Antibody Fv variants against a Weissella universal stress protein

The target was a universal stress protein from Weissella.

Target sequence: MVEAKHFKHVLAAVDDSELGQLALVNAIHQAQEDGSKLTILSVFEADQMNVFDYFSKEKNAAAREDVEQALERYRQVAVDAGVPNIETLLSEGEPGEVIVKDVIPSINPDMVVIGSHSQKGAEKYFGSQSSYVANNAPITVMIVR

Starting Fv, numbered sequentially along each chain: VH: QVQLQESGPGLVKPSETLSLTCTVSGFSLKLHDLHWVRQAPGKGLEWLGVISKGGLTKYNTPFTSRLTISVDTSKNQFSLKLSSVTAADTAVYYCARENLSALAHWGQGTLVTVSS VL: EIVLTQSPDFQSVTPKEKVTITCRASQSIYRSLHWYQQKPDQSPKLLIKHAKTLESGIPSRFSGSGSGTDFTLTINSLEAEDAATYYCQQDYKWPLTFGQGTKLEIK

In silico complex, binder last:
Amino acid sequence: MVEAKHFKHVLAAVDDSELGQLALVNAIHQAQEDGSKLTILSVFEADQMNVFDYFSKEKNAAAREDVEQALERYRQVAVDAGVPNIETLLSEGEPGEVIVKDVIPSINPDMVVIGSHSQKGAEKYFGSQSSYVANNAPITVMIVR
Amino acid sequence: QVQLQESGPGLVKPSETLSLTCTVSGFSLKLHDLHWVRQAPGKGLEWLGVISKGGLTKYNTPFTSRLTISVDTSKNQFSLKLSSVTAADTAVYYCARENLSALAHWGQGTLVTVSS
Amino acid sequence: EIVLTQSPDFQSVTPKEKVTITCRASQSIYRSLHWYQQKPDQSPKLLIKHAKTLESGIPSRFSGSGSGTDFTLTINSLEAEDAATYYCQQDYKWPLTFGQGTKLEIK
Repeated sequence: MVEAKHFKHVLAAVDDSELGQLALVNAIHQAQEDGSKLTILSVFEADQMNVFDYFSKEKNAAAREDVEQALERYRQVAVDAGVPNIETLLSEGEPGEVIVKDVIPSINPDMVVIGSHSQKGAEKYFGSQSSYVANNAPITVMIVR
Repeated sequence: QVQLQESGPGLVKPSETLSLTCTVSGFSLKLHDLHWVRQAPGKGLEWLGVISKGGLTKYNTPFTSRLTISVDTSKNQFSLKLSSVTAADTAVYYCARENLSALAHWGQGTLVTVSS
Repeated sequence: EIVLTQSPDFQSVTPKEKVTITCRASQSIYRSLHWYQQKPDQSPKLLIKHAKTLESGIPSRFSGSGSGTDFTLTINSLEAEDAATYYCQQDYKWPLTFGQGTKLEIK
């Protein structure tokens, strides 16, 4: 008899786009259903950002504050929905690589929820991030459309 | 629940190396920037340095030749080594974690006295 | 390096009074200024980030304001437990720096 998988730790990649918000509400639904821990991740995609731009904090001050405020709003949505164990996380870099290479190995979620494209509007960027996660993540991937 | 705890010897002789460890729980060291801050008795807070989530370090200017910050992810620890200490290095040493920005999580602090 | 100068260094205050602490930066730091409370024999506690955003779990009697070079921490209707030393800290540029501290005592 095959039974539905119960997820213990759901990772959601979230931004202010329609699909990013759909990822959030679907991740919340999954966490409610299974009693899961929910980690809400946003990835800061500074153009041309590299390791030396880390040391140029003034360049990113307003953008970092904006992302921090957005993550708090996302956390509050999950709190209002009754998810009992919520963490927020901000990472930097390319979303697909950050998810697969850095975040998943570090926090060991058993499910990741992502939108089919990011808020960054470049057509070549669309689909490649979600496809990379689907092909390379060693866990269940939900891609919302 | 994020927790940080400093440990190490409370007494260090002048000219020797001060070595401290911060043991963490409730979060992954690889995903956060990790700081050391100290406070001499009766004085204010002094930032010593940071090790970024990518492993890069930045040290406060007076300490660049004496300070090393490192991470051991297998032990959930990051460390401070301060060489050639003097009485001026007597302080309470804190480890702390950024929460995106600002130091939201601090250890309890450990007093290190530099004395003969 | 960016110097943060707090005022006053010390203030003796009565419960229920409004208390104002200032922090002035030696150059513009946008809103990259944070406030910490440190009670005797305790580690610092984050109160306010980005000049005005109250950290989760901090009482609403605390508020912050300012941008650029001039910043203010306000305690509306002081309580006895607010006796502590308060620090501003900037993370606009390396190295991170703290103000010299403002000690509040209760009369």

All structures were computer models, and all effects on binding were predicted from them rather than measured.

The first trial, VL D91W in CDR-L3, left predicted affinity about the same. The aspartate had rested against target Lys57, and so did the tryptophan. VL Tyr30 gained contact with target Glu65, but hydrogen bonds from VL His50 to target Glu68 and from VL Tyr92 to target Glu58 disappeared. The larger ring apparently brought no net benefit, and the starting design remained the incumbent.

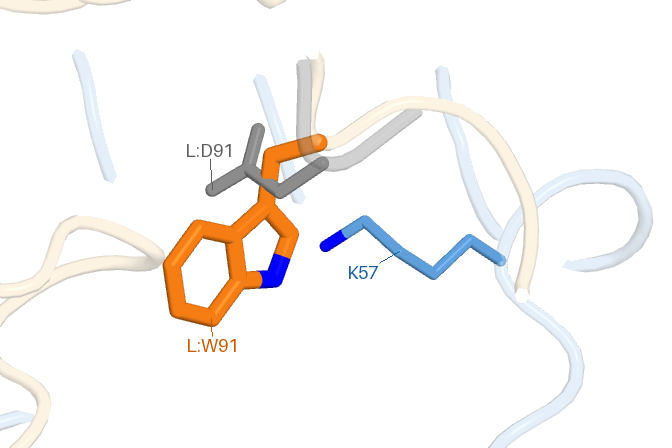
VL D91W beside target Lys57, with the old binder laid onto the new pose, the old side chain in gray, the new in orange and target residues in blue. The close-ups each come from a single predicted structure, whose polar contacts are dashed; the description keeps to bonds found in a majority of the models.

VL Y30L, in CDR-L1, gave a better predicted binder. Leucine covered the same helical target residues as the tyrosine, Ala61 and Ala62, while target Glu65 exchanged packing against VL His50 for a hydrogen bond with VL Ser32. Alanines offer a small nonpolar surface, which probably suited a compact aliphatic side chain better than a phenol ring. This variant became the incumbent.

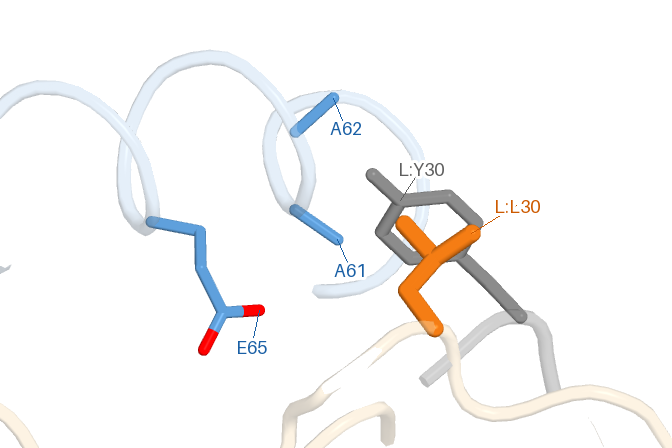
VL Y30L with target Ala61, Ala62 and Glu65.

With VH S28L, in CDR-H1, predicted affinity fell sharply. The serine had sat against target Ser106, but the leucine variant could not be placed reliably, so its contacts were unknown. There may have been too little room for a larger, nonpolar side chain. Serine stayed.

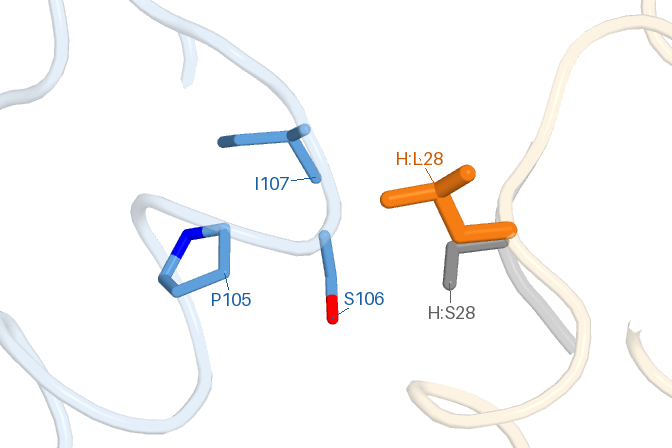
VH S28L laid onto the earlier design's pose, near target Pro105, Ser106 and Ile107.

The next trial, VL H50Y in CDR-L2, produced a poorer predicted binder and was set aside. Histidine had packed against target Glu68, and tyrosine reached target Glu65 as well. However, VL Ser32 lost its hydrogen bond to that same Glu65, VL Lys49 its salt bridge to target Glu72, and VH Leu56 its contact with target Phe55. The bigger ring seemed to buy packing at the expense of the surrounding polar interactions.

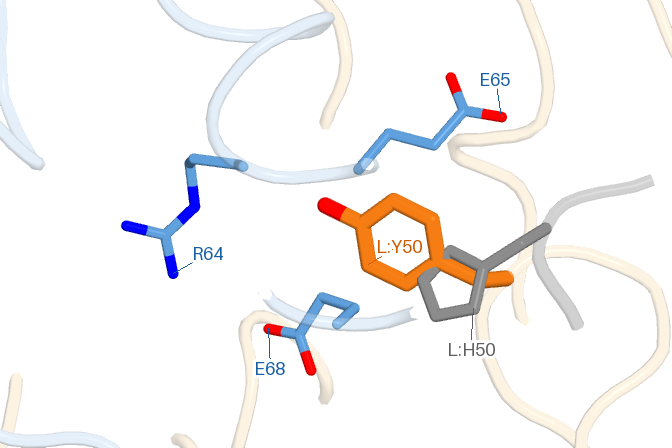
VL H50Y with target Arg64, Glu65 and Glu68.

VL Y92R, in CDR-L3, lowered predicted affinity. Tyrosine had lain across target Glu58 and Ala61, with a main-chain hydrogen bond to the former. Arginine kept only the alanine contact and formed no salt bridge with the glutamate, despite their opposite charges. The aromatic ring may have helped hold the loop where the backbones could pair, and it was retained.

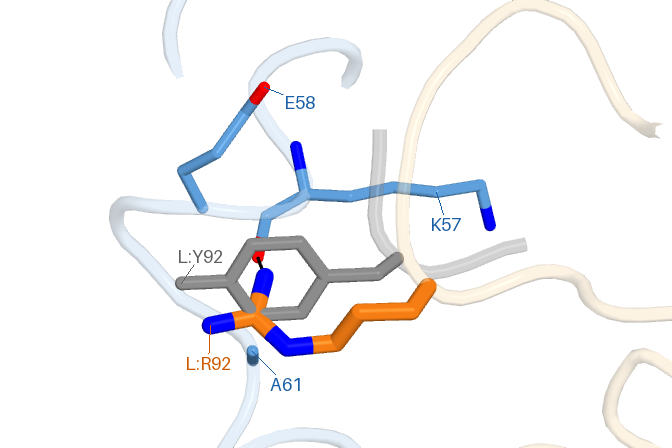
VL Y92R with target Lys57, Glu58 and Ala61.

After VL S32A, in CDR-L1, predicted affinity was essentially unchanged, and the incumbent stood. Removing the hydroxyl removed the hydrogen bond to target Glu65, which the alanine only grazed. That bond was apparently worth little, perhaps because water could replace it. Its appearance or loss was therefore unlikely to explain the earlier outcomes by itself.

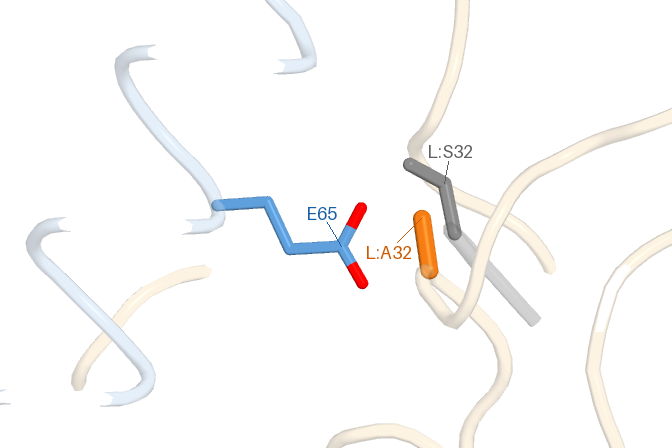
VL S32A beside target Glu65.

Predicted affinity fell with VH L100F, in CDR-H3. Leucine had nestled against target Glu68, Leu71 and Glu72 on the helix. Phenylalanine left the last of these, reached the target strand at Thr88, Leu89 and Leu90, and made a backbone hydrogen bond to target Arg64. VL Lys93 gained a salt bridge to target Glu58, but VL Lys49 lost its bridge to target Glu72 and VL Leu30 came off target Ala62. Accommodating the ring probably shifted the Fv, so the broader contact was no advantage. Leucine was kept.

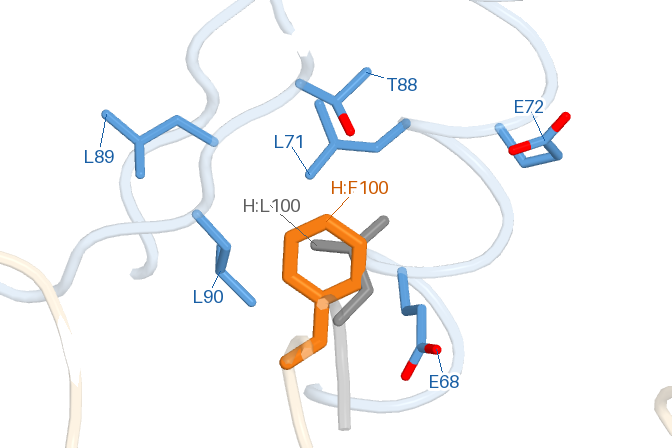
VH L100F among target Glu68, Leu71, Glu72, Thr88, Leu89 and Leu90.

VH L31F, in CDR-H1, made a much poorer predicted binder and was dropped. Leucine had occupied a largely nonpolar patch formed by target Leu89, Val103 and Ser106. Phenylalanine kept these contacts and added target Asp102, and salt bridges appeared from VH Lys30 to target Asp102 and from VH Arg97 to target Glu87. The contacts did not explain the loss, though a rigid ring may have fitted the patch badly.

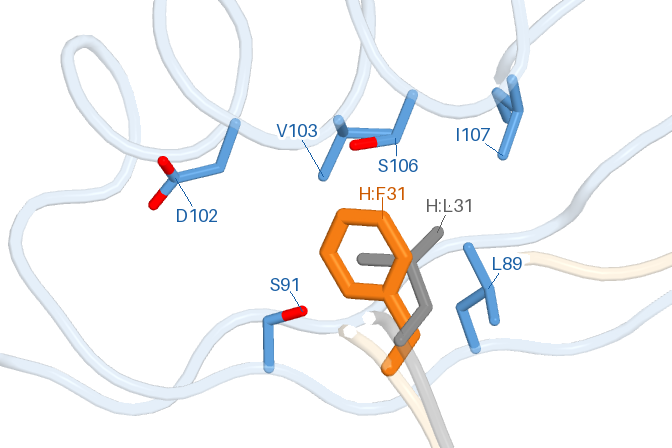
VH L31F with target Leu89, Asp102, Val103 and Ser106.

The ninth trial combined VH G54S, VH N99S and VL L30I, and predicted affinity rose. VH position 54, in CDR-H2, had no lasting contact with the target before or after. In CDR-H3, VH Asn99 had brushed target Thr88, whereas serine had no regular partner. VL Ile30 held on to target Ala62 but not Ala61, and VH Leu56 left target Phe55. These contacts offered no clear reason for the gain, and no single change could be credited. All three passed into the new incumbent.

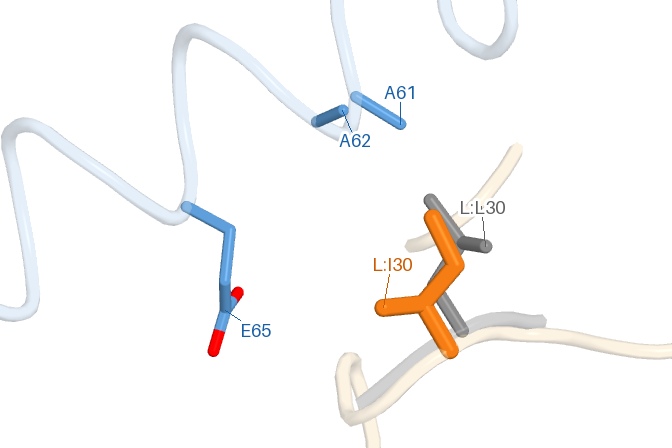
VL L30I with target Ala61, Ala62 and Glu65.

VH L100Y sent predicted affinity far below the incumbent's and was not kept. The leucine had contacted target Glu68, Leu71 and Glu72, but no dependable model of the complex emerged with tyrosine. Together with the phenylalanine result, this suggested that the site disfavored aromatic bulk, with the hydroxyl possibly adding a cost of burial.

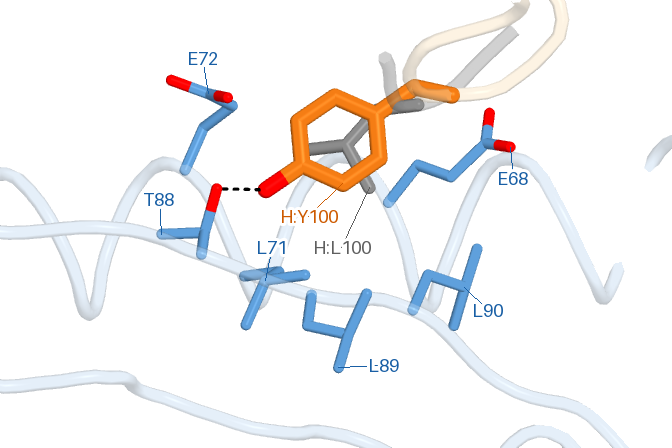
VH L100Y with target Glu68, Leu71, Glu72, Thr88, Leu89 and Leu90.

With VH K58V, in CDR-H2, the Fv became a better predicted binder. Lysine had only skimmed target Phe55, while valine packed against both Tyr54 and Phe55 in that target loop. VH Asp33 also gained a hydrogen bond to target Tyr54, although VH Ser28 lost one to target Ser106. A short hydrophobic side chain was plausibly a better partner for these rings than a flexible, charged one. The change was carried forward.

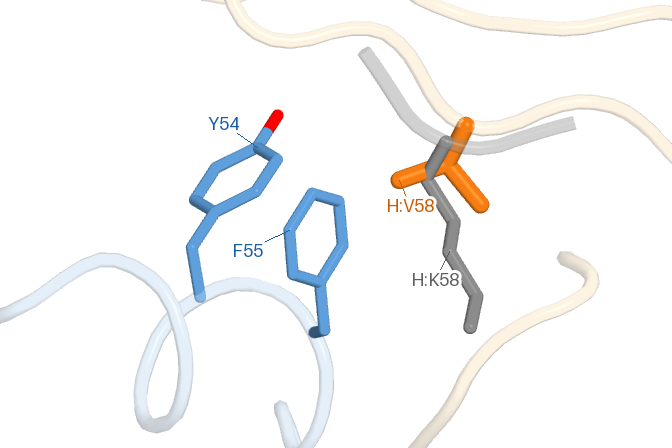
VH K58V beside target Tyr54 and Phe55.

VH K30T, VH L100N and VL D91Y were tried together, and predicted affinity dropped steeply. In the incumbent, VH Lys30 had lightly touched target Ser106, VH Leu100 had lain against the target helix, and VL Asp91 had contacted target Lys57 while sitting near the like charge of target Glu65. The variant's placement was too uncertain to read. Putting polar asparagine against target Leu71 was a plausible cause, but the changes could not be separated, and none was kept.

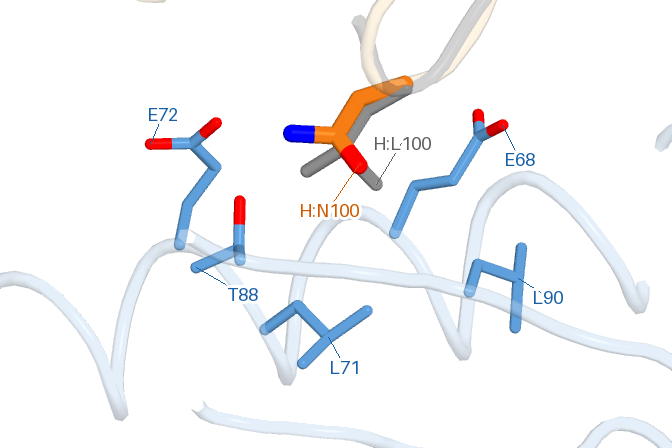
VH L100N laid onto the earlier design's pose, near target Glu68, Leu71, Glu72, Thr88 and Leu90.

VL E55V, in CDR-L2, yielded a far poorer predicted binder. Neither side chain made sustained contact with the target. VL His50 lost its hydrogen bond and packing with target Glu65, while VH gained contacts with target Arg64, Asp102 and Ser106. The effect was presumably indirect, perhaps through the conformation of CDR-L2, and its size was hard to explain from the contacts. The glutamate stayed.

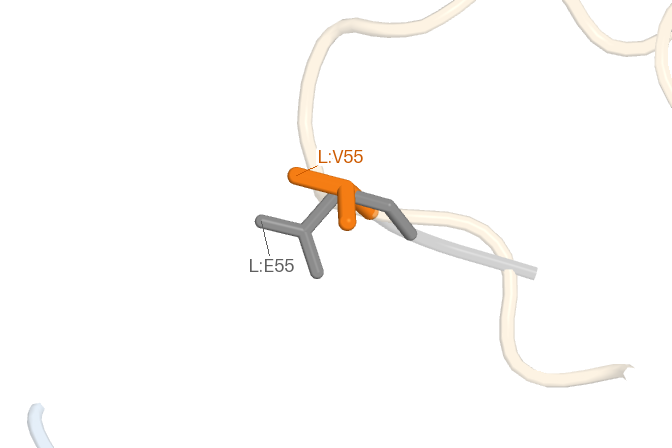
VL E55V, with no target residue close enough to be drawn.

Next came VH K53Y, in CDR-H2, with a large fall in predicted affinity. Lysine had formed a salt bridge with Glu92 on a target strand. Neutral tyrosine could not reproduce that pairing, and the variant had no convincing bound orientation. The positive charge probably helped anchor this loop, and the incumbent kept it.

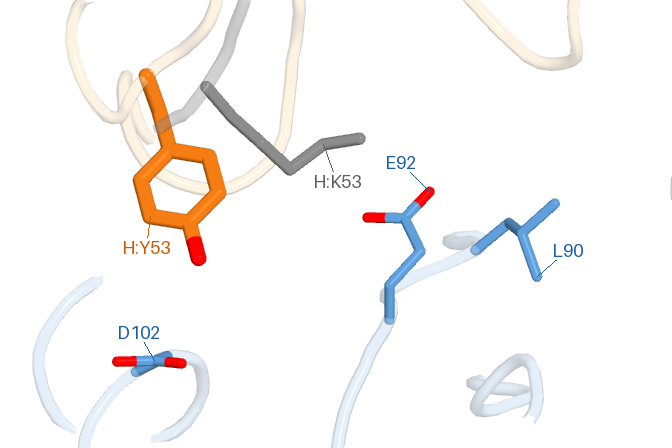
VH K53Y laid onto the earlier design's pose, near target Leu90, Glu92 and Asp102.

VH L31A was a much poorer predicted binder than the incumbent and was discarded. Its complex could not be modelled with confidence, but a methyl group would hardly span target Leu89, Val103 and Ser106 as leucine had. Since phenylalanine had also fared badly, the patch seemed to require a particular size and shape as well as hydrophobicity.

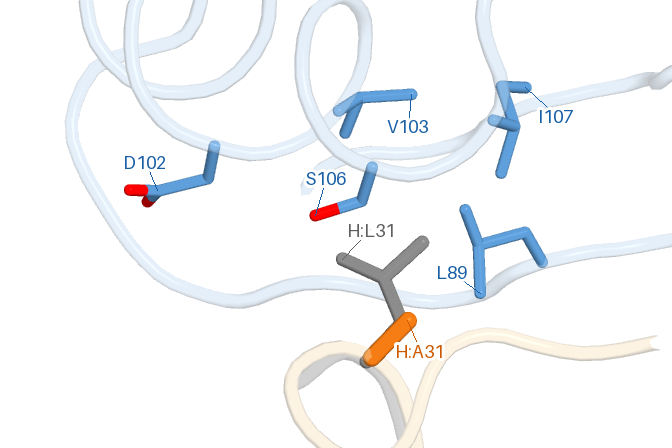
VH L31A laid onto the earlier design's pose, near target Leu89, Val103 and Ser106.

VL I30Y restored the starting residue at that position, and predicted affinity fell. Tyrosine kept the isoleucine's contact with target Ala62 and added target Glu65, so lost packing was not the evident cause. As in the second trial, this part of the helix appeared to prefer an aliphatic side chain. Isoleucine remained.

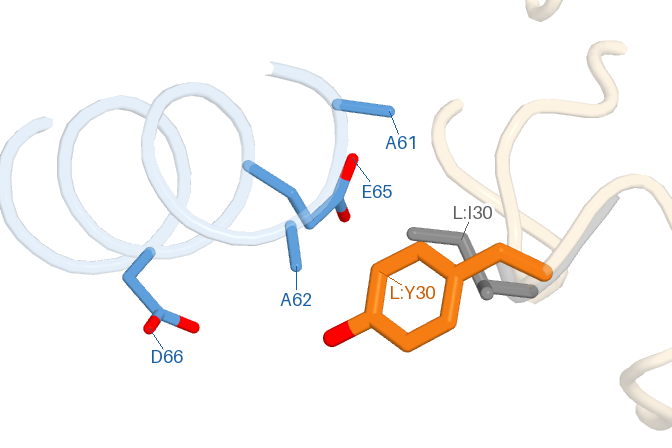
VL I30Y with target Ala61, Ala62, Glu65 and Asp66.

VH S99H, in CDR-H3, raised predicted affinity. Where serine had made no persistent contact, histidine hydrogen-bonded to target Thr88. VH Ser101 gained a backbone hydrogen bond to target Glu68, and VH Leu31 reached target Asp102. Target Glu65 traded its hydrogen bonds with VL Ser32 and VL His50 for a salt bridge with VL Arg31, and no longer lay close to the negative charge of VL Asp91. Both the histidine's reach and the improved charge pairing may have contributed. This variant became the incumbent.

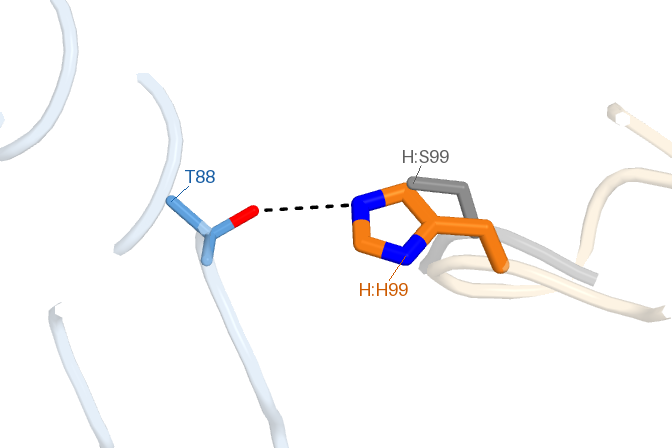
VH S99H beside target Thr88.

That design was the best of the series and a far better predicted binder than the start, with a confidently modelled interface. It differed from the starting Fv by VH G54S, VH K58V, VH N99H and VL Y30I.

Final Fv: VH: QVQLQESGPGLVKPSETLSLTCTVSGFSLKLHDLHWVRQAPGKGLEWLGVISKSGLTVYNTPFTSRLTISVDTSKNQFSLKLSSVTAADTAVYYCAREHLSALAHWGQGTLVTVSS VL: EIVLTQSPDFQSVTPKEKVTITCRASQSIIRSLHWYQQKPDQSPKLLIKHAKTLESGIPSRFSGSGSGTDFTLTINSLEAEDAATYYCQQDYKWPLTFGQGTKLEIK

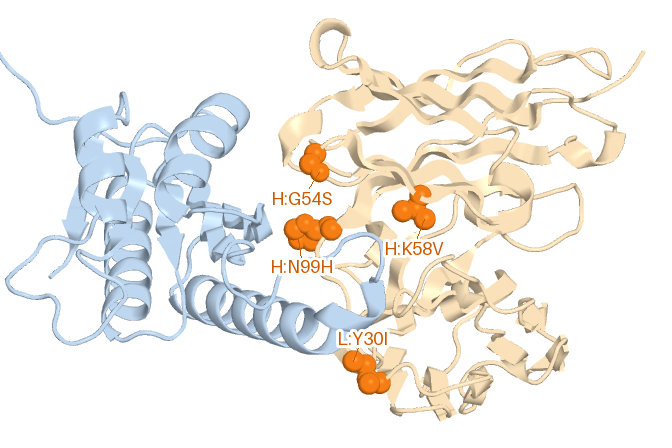
The whole final complex, with the target in pale blue, the binder in pale orange and the side chains that differ from the start as orange spheres.

Overall, the predictions favored moderately sized aliphatic side chains on the target's nonpolar patches. These were leucine at VH 31 against target Leu89 and Val103, leucine at VH 100 along the helix bearing target Glu68 and Glu72, valine at VH 58 against target Tyr54 and Phe55, and isoleucine or leucine at VL 30 over target Ala61 and Ala62. Aromatics had their place in CDR-L3, where VL Tyr92 outperformed arginine and VL Trp94, which was never varied, lay against target Tyr54, Phe55 and Lys57.

Around that packing, the models favored positive charges and hydrogen-bonding groups facing a largely acidic surface. The substitutions supported VH Lys53 opposite target Glu92, VH His99 opposite target Thr88 and VL His50 opposite target Glu68. VL Arg31, VH Ser101 and VL Lys49 also met target glutamates, though their contributions went untested, while the hydroxyl of VL Ser32 appeared dispensable.

The predictions argued against phenylalanine or tyrosine where they were tried at VH 31, 53 and 100 and at VL 30 and 50, even when the ring added contacts. They also disfavored shrinking VH Leu31 to alanine, enlarging VH Ser28 to leucine and replacing VL Glu55 with valine, although that glutamate lay outside the direct interface.